Scientist: The target is an antitoxin VbhA domain-containing protein from Micrococcaceae: MEATEHESTLEHALDVARANAKQARLLVDHARARLASGEVTPERVAQLEELQRVADEDLQRVIREQ

The starting binder is this nanobody: EVQLLESGGGEVQPGGSLRLSCAASGFTSRLIIDSWYRQAPGKQREWVSVIISFIITEYAESVKGRFTISRDNAKNTLYLQMSSLRAEDTAVYYCAKSLNLAQYVGGPPPDYWGQGTLVTVKP

Predicted starting complex, target first:
Amino acid sequence: MEATEHESTLEHALDVARANAKQARLLVDHARARLASGEVTPERVAQLEELQRVADEDLQRVIREQ
Amino acid sequence: EVQLLESGGGEVQPGGSLRLSCAASGFTSRLIIDSWYRQAPGKQREWVSVIISFIITEYAESVKGRFTISRDNAKNTLYLQMSSLRAEDTAVYYCAKSLNLAQYVGGPPPDYWGQGTLVTVKP
Repeated sequence: MEATEHESTLEHALDVARANAKQARLLVDHARARLASGEVTPERVAQLEELQRVADEDLQRVIREQ
Repeated sequence: EVQLLESGGGEVQPGGSLRLSCAASGFTSRLIIDSWYRQAPGKQREWVSVIISFIITEYAESVKGRFTISRDNAKNTLYLQMSSLRAEDTAVYYCAKSLNLAQYVGGPPPDYWGQGTLVTVKP
């Protein structure tokens, strides 16, 4: 019971971290596509790139804590 | 267990200022998605502001330029500095925490909510 519950909690945290890294990547890709047209500023792209780094680091942290 | 506790609500005159606080416990994620919502009497709960890991802040158009969201990571505390308050800002204010970035782009509502703190702007 405890081992199964513990493993399920870790798998949920990993699923969330993976989803966030994927979502951050999508946000960066969409913003880069809009940069040349002027719909998105370079500052906004830089913000989203930093968010992607944070999401990737969170994923690596969760993987290490397995 | 994730717990969120708001404070700082009260009565204020039009044009006045208040700072709301939301103390959080039970969170360890580096990706932080914190938001404020409010619910006026007889109305649906509405989004006010979001802060994502110090990198992105966004505001509802009705509060832009008057409210500032911020966070103190050492204290694990979310803030909303409200200024130039108006009668229509009267509401119960809720802090919320999301696990999923999809909520930032119109996904499901936040996963965790505080109990709320009342802000009353007197006529």

Numbering each chain sequentially, how does the binder sit?

Colleague: It lies against the target's helices. Every structure and binding outcome here is a computer prediction rather than a laboratory measurement. In CDR3, Leu99 and Leu101 form backbone hydrogen bonds with target Asn20, which CDR1's Leu31 also touches. In CDR2, Ile55 makes a backbone hydrogen bond to target Gln47, and Glu58 forms a salt bridge with target Arg44.

Scientist: Each candidate changes the template, our best binder so far. What about Arg30→Lys/Ile56→Asp? Arg30 sits near the like-charged target Arg61, and Ile56 grazes target Arg44, Gln47, Leu48 and Leu51.

Colleague: Computed binding goes down sharply, and no reliable pose emerges. Lysine keeps the existing charge, so a carboxylate near the target's leucines is the likelier problem.

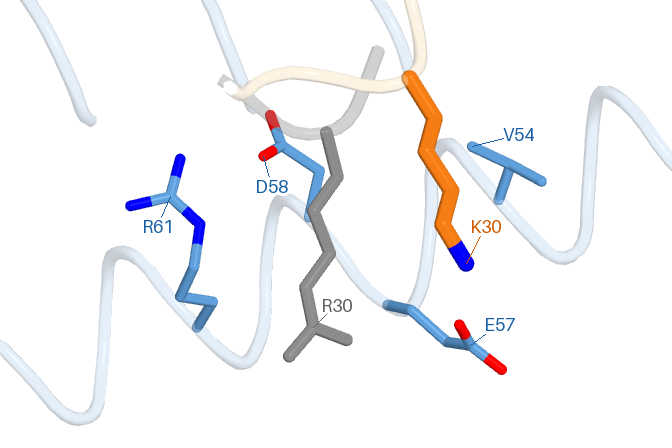
Arg30→Lys near target Asp58 and Arg61, with the old side chain gray, the new orange and target residues blue. The close-ups each come from a single predicted structure, whose polar contacts are dashed; the description keeps to bonds found in a majority of the models.

Scientist: And Asn100→Leu/Tyr104→Trp? Asn100 brushes target Asn20, while Tyr104 rests on target Leu27 and hydrogen-bonds to Arg44.

Colleague: This is predicted to strengthen binding greatly and becomes the template. Leu100 meets target Val16, Trp104 covers target Leu27 and Leu48, and Ile56 settles against target Gln47. Burying more nonpolar surface probably outweighs the lost hydrogen bond.

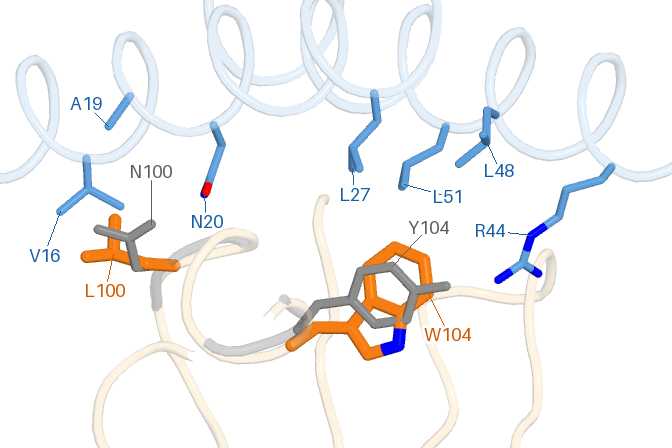
Asn100→Leu/Tyr104→Trp with target Val16, Leu27, Arg44 and Leu48.

Scientist: What does Ile56→His/Leu101→Tyr do? Ile56 contacts target Gln47, and Leu101 nestles among target Asn20, Gln23, Ala24 and Leu51.

Colleague: The calculation strongly disfavors it and cannot place the binder with confidence. Tyrosine may be too bulky for leucine's niche, though histidine could also contribute.

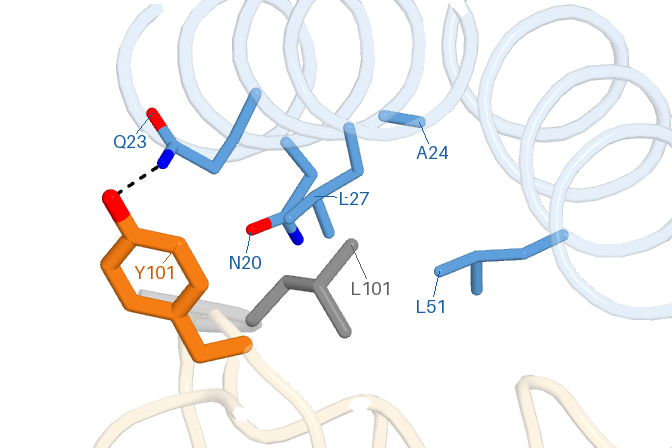
Leu101→Tyr among target Asn20, Gln23, Ala24 and Leu51.

Scientist: How about Ser29→Gly/Leu101→Arg? That replaces the same leucine, plus a serine hydrogen-bonded to target Asp58.

Colleague: It is predicted to weaken binding severely. Gly29 has no steady contact, Arg101 only skims target Gln23 and Leu27, and the pose shifts, with Leu100 replacing Leu99 in bonding to target Asn20. The partly nonpolar niche probably suits a long, charged side chain poorly.

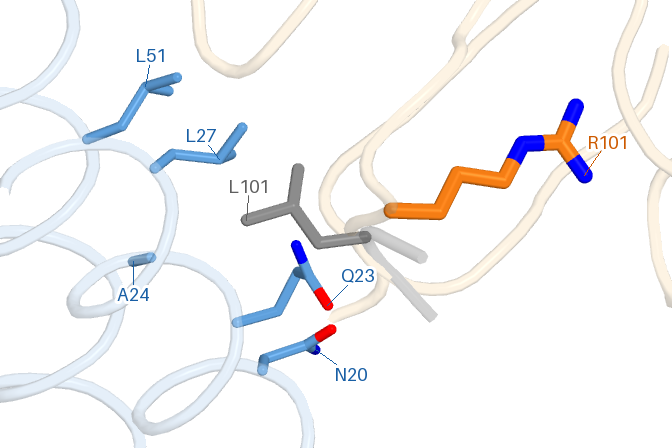
Leu101→Arg with target Asn20, Gln23, Leu27 and Leu51.

Scientist: Take Asp34→Leu/Phe54→Asp, where neither original residue steadily touches the target.

Colleague: Computed binding goes up, making this the template. The new residues have no steady contact either. Elsewhere, Leu31 gains target Val54, and Arg30 stops packing against target Arg61. These contacts don't clearly explain the gain.

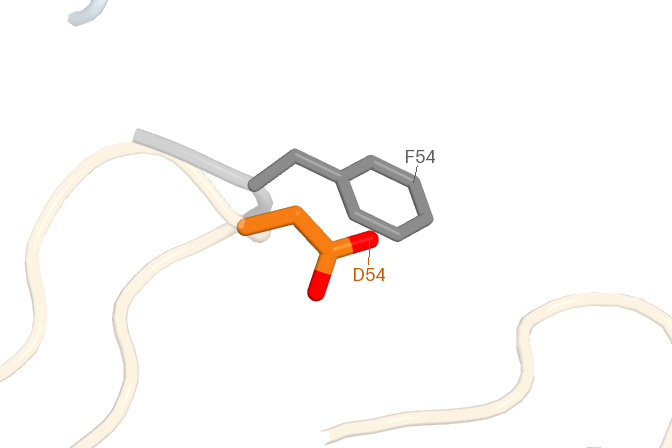
Phe54→Asp, with no target residue close enough to draw.

Scientist: Ser29→Tyr/Glu58→Asp alters the hydrogen-bond partner of target Asp58 and the salt-bridge partner of target Arg44. What happens?

Colleague: Computed binding holds level, so the template stays. Tyr29 lies against target Val16 and Asp58, while the binder's shorter Asp58 loses the salt bridge. New packing may offset the lost polar contacts.

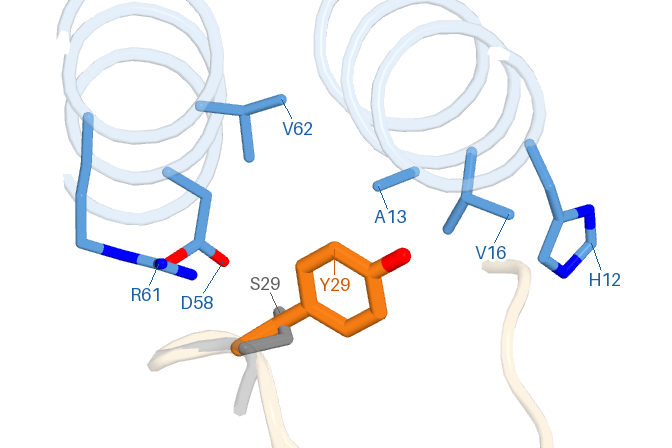
Ser29→Tyr near target Val16, Asp58 and Arg61.

Scientist: And Ile52→Val/Leu99→Asn? Ile52 touches target Leu51, and Leu99 bonds to target Asn20.

Colleague: The calculation has no real preference, and the template stands. Both contacts survive, plausibly because valine is still nonpolar and a backbone bond needs no particular side chain.

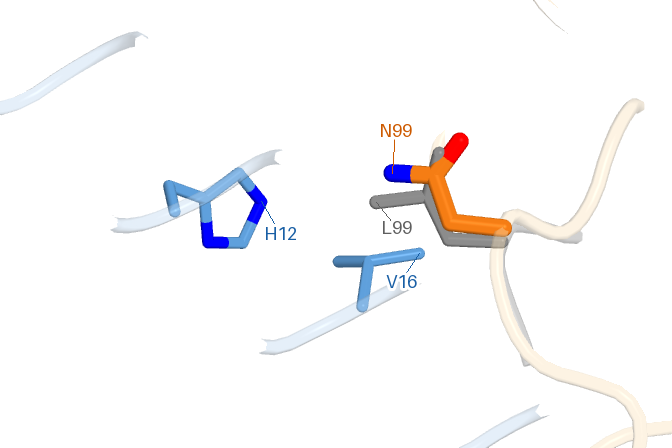
Leu99→Asn beside target His12 and Val16.

Scientist: Consider Thr28→Trp/Leu100→Asp/Ala102→Gln. Thr28 and Ala102 lightly touch target Arg61 and Gln23 respectively, and Leu100 covers target Val16.

Colleague: This candidate is heavily disfavored by the calculation. Trp28 reaches target Ala13 and makes a backbone bond to Arg61, and Gln102 packs against target Gln23, but Asp100 only grazes target Val16 and Asn20. Putting charge beside the valine may cost more than the additions return.

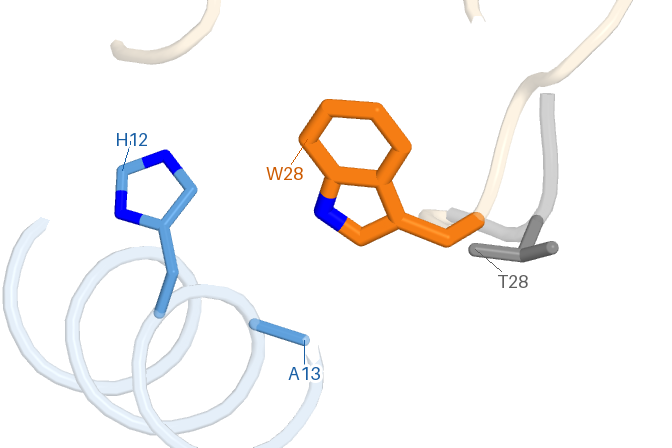
Thr28→Trp beside target His12 and Ala13.

Scientist: What of Ile32→Asn/Gly106→Leu, at positions without lasting target contact?

Colleague: Predicted binding is about the same, so neither is kept. Neither new residue engages the target. Arg30 gains a salt bridge to target Glu50 while Trp104 loses its packing on target Leu48, shifts that may cancel.

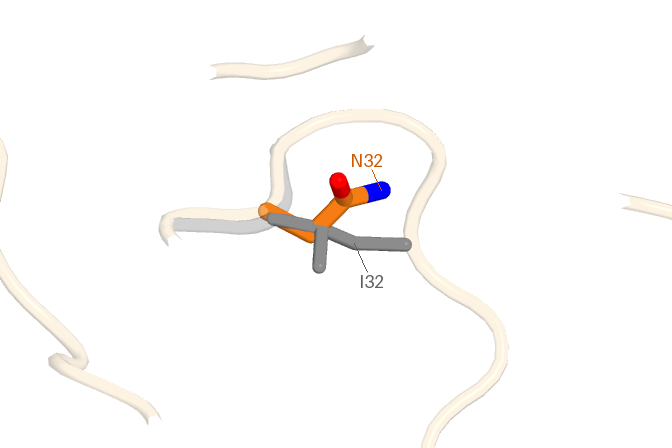
Ile32→Asn, with no target residue in drawing range.

Scientist: Ser29→Thr/Ile52→Val revisits the serine bonded to target Asp58 and the isoleucine on target Leu51. How does it fare?

Colleague: Computed binding hardly moves, and the template remains. Val52 keeps its contact, while Thr29 loses the hydrogen bond, suggesting that bond is dispensable.

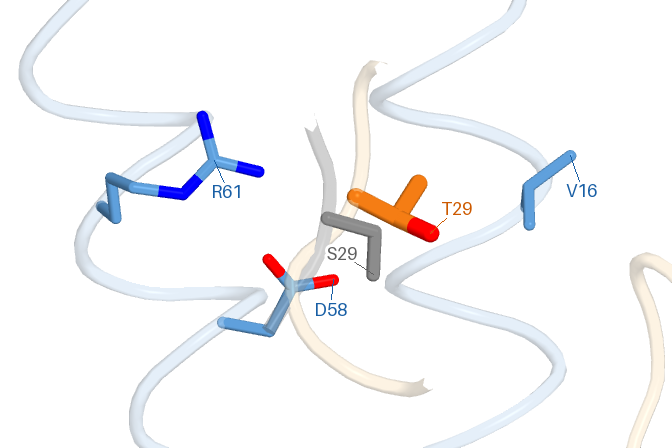
Ser29→Thr near target Val16, Asp58 and Arg61.

Scientist: And Leu31→Ile/Leu100→Ile? Leu31 touches target Asn20 and Val54, and Leu100 touches target Val16.

Colleague: The calculation rates it level with the template, which stays. Ile31 adds target Leu51 and Ala55, and Ile100 adds target Asn20. Either isomer apparently supplies enough nonpolar surface.

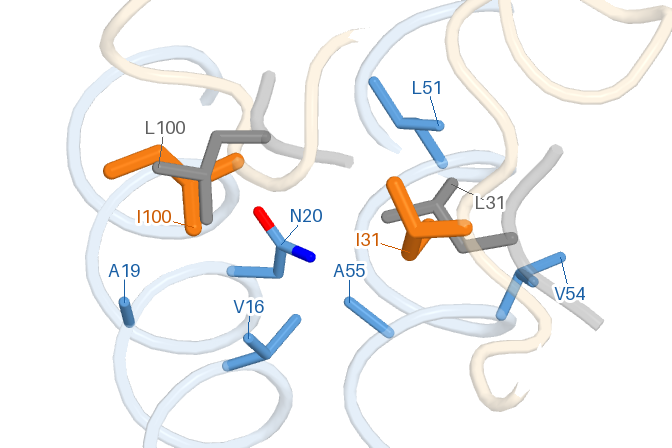
Leu31→Ile/Leu100→Ile with target Val16, Asn20, Leu51 and Ala55.

Scientist: What about Ser29→Glu/Leu31→Pro/Pro108→Leu? Ser29 bonds to target Asp58, Leu31 lies on target Asn20 and Val54, and Pro108 has no steady partner.

Colleague: It is predicted to strengthen binding and becomes the template. Pro31 fits against target Asn20, Leu51 and Ala55, Glu29 brushes target Asp58 and Arg61, and Leu108 makes no lasting contact. Val105 gains target Gln23, while Ile52 and Trp104 loosen. Proline may stiffen CDR1 helpfully, but no change can be credited alone.

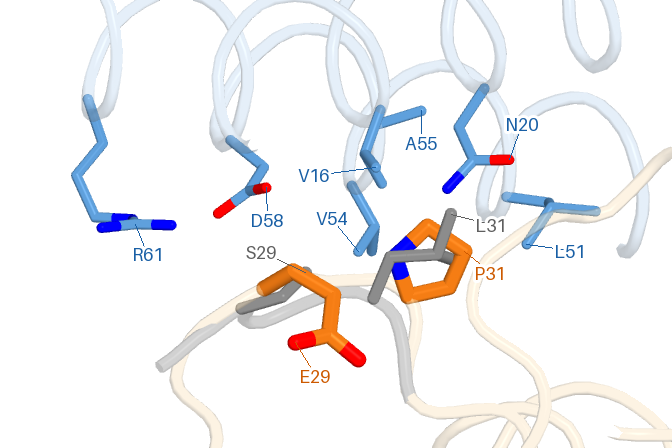
Ser29→Glu/Leu31→Pro with target Asn20, Leu51, Ala55 and Asp58.

Scientist: Then Glu29→Tyr/Leu100→Met/Ala102→Thr? Glu29 has those light contacts, Leu100 sits on target Val16, and Ala102 skims target Gln23.

Colleague: Computed binding goes down. Yet Tyr29 packs against target Ala13 and Val16, Met100 against target Val16 and Ala19, and Thr102 against target Gln23. The contacts leave the decline unexplained.

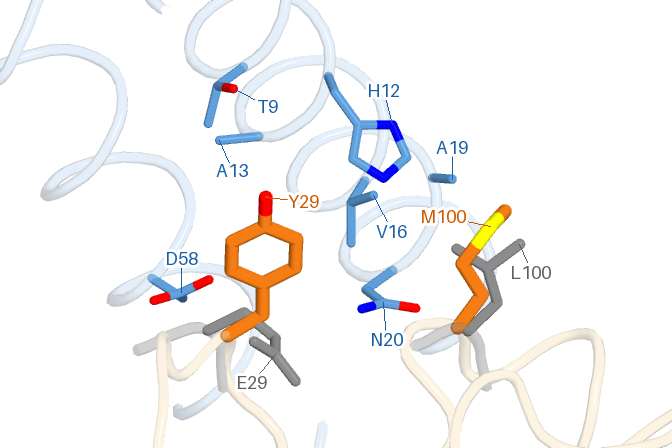
Glu29→Tyr/Leu100→Met near target Ala13, Val16 and Ala19.

Scientist: How does Pro31→Arg/Trp104→Val do? Pro31 contacts target Asn20, Leu51 and Ala55, while Trp104 now only grazes target Leu27, Arg44, Leu48 and Leu51.

Colleague: Binding is predicted to weaken greatly. Neither replacement holds a target contact, and Arg30 and Ile56 lose packing too. Arginine may not fit proline's compact site, and valine may be too short to reach.

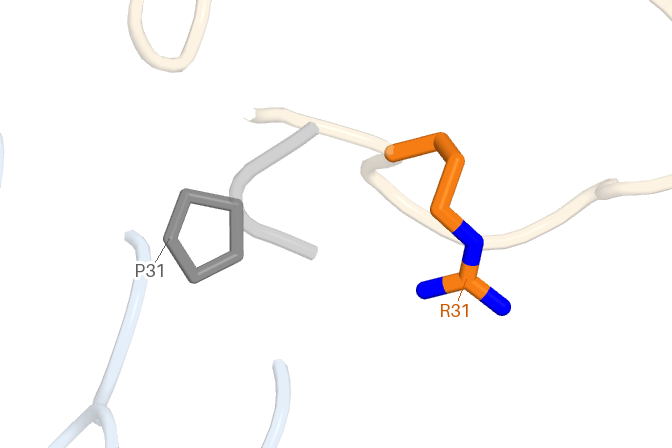
Pro31→Arg, with the old binder laid onto the new pose and no target residue close enough to draw.

Scientist: And Arg30→Asn/Leu99→Lys? Arg30 packs and makes a backbone bond with target Asp58, while Leu99 touches target Val16 and bonds to Asn20.

Colleague: Computed binding is essentially unchanged, so the template stays. Those contacts persist, Asn30 adds target Val54, and Lys99 hydrogen-bonds to target His12. Both positions probably work mainly through their backbones.

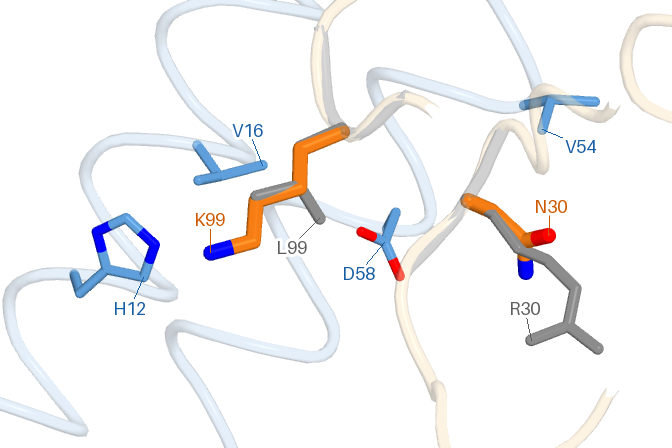
Arg30→Asn/Leu99→Lys with target His12, Val16, Val54 and Asp58.

Scientist: What about Ile52→Leu/Ile56→Pro? Ile52 just reaches target Leu51, and Ile56 rests on target Gln47.

Colleague: The calculation disfavors it by a wide margin. Leu52 packs against target Leu51, but Pro56 scarcely meets target Gln47, and neighbouring Ile55 loses its backbone bond to that residue. Proline probably distorts this stretch of CDR2.

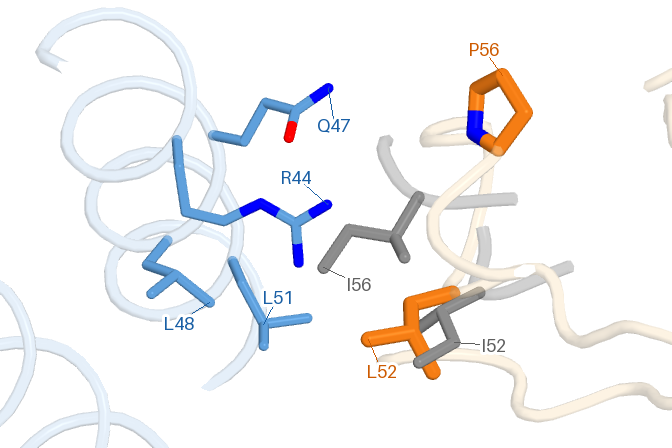
Ile52→Leu/Ile56→Pro near target Arg44, Gln47, Leu48 and Leu51.

Scientist: Which candidate ranks highest overall?

Colleague: The one combining Asn100→Leu/Tyr104→Trp, Asp34→Leu/Phe54→Asp and Ser29→Glu/Leu31→Pro/Pro108→Leu. It is strongly favored over the start by the calculation, and its interface is confidently predicted.

Its sequence is: EVQLLESGGGEVQPGGSLRLSCAASGFTERPIILSWYRQAPGKQREWVSVIISDIITEYAESVKGRFTISRDNAKNTLYLQMSSLRAEDTAVYYCAKSLLLAQWVGGLPPDYWGQGTLVTVKP

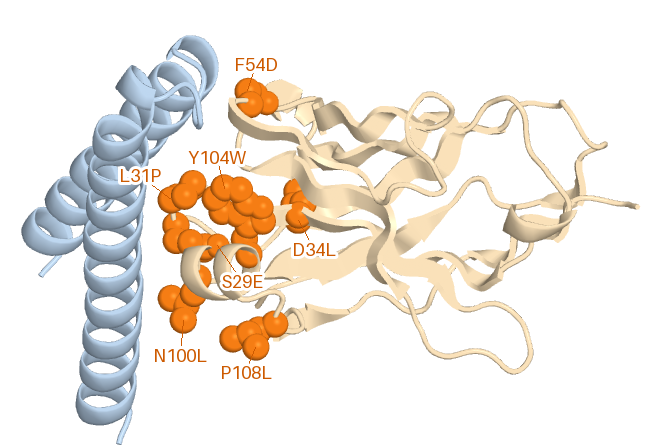
The whole final complex, with the target pale blue, the binder pale orange and side chains that differ from the start as orange spheres.

Scientist: So what does this target want from a binder?

Colleague: The predictions favor nonpolar packing around backbone hydrogen bonds to target Asn20, Gln47 and Asp58. Because the changes come in groups, the preferences at single positions are inferences.

In CDR3, they favor leucine at 101, between target Ala24 and Leu51, and leucine or isoleucine at 100, over target Val16. A large aromatic at 104 seems useful, although its final contacts are light. In CDR1, position 31 suits proline, leucine or isoleucine. In CDR2, Ile55 and Ile56 hold target Gln47. Binder positions 30 and 99 accept different side chains while keeping their backbone bonds, and the salt bridge to target Arg44 appears replaceable.

The candidates most disfavored by the calculation carry charge at binder positions 31, 56, 100 or 101, tyrosine at 101, or histidine or proline at 56, so those are the choices to avoid. Extra contacts alone do not reliably raise computed binding.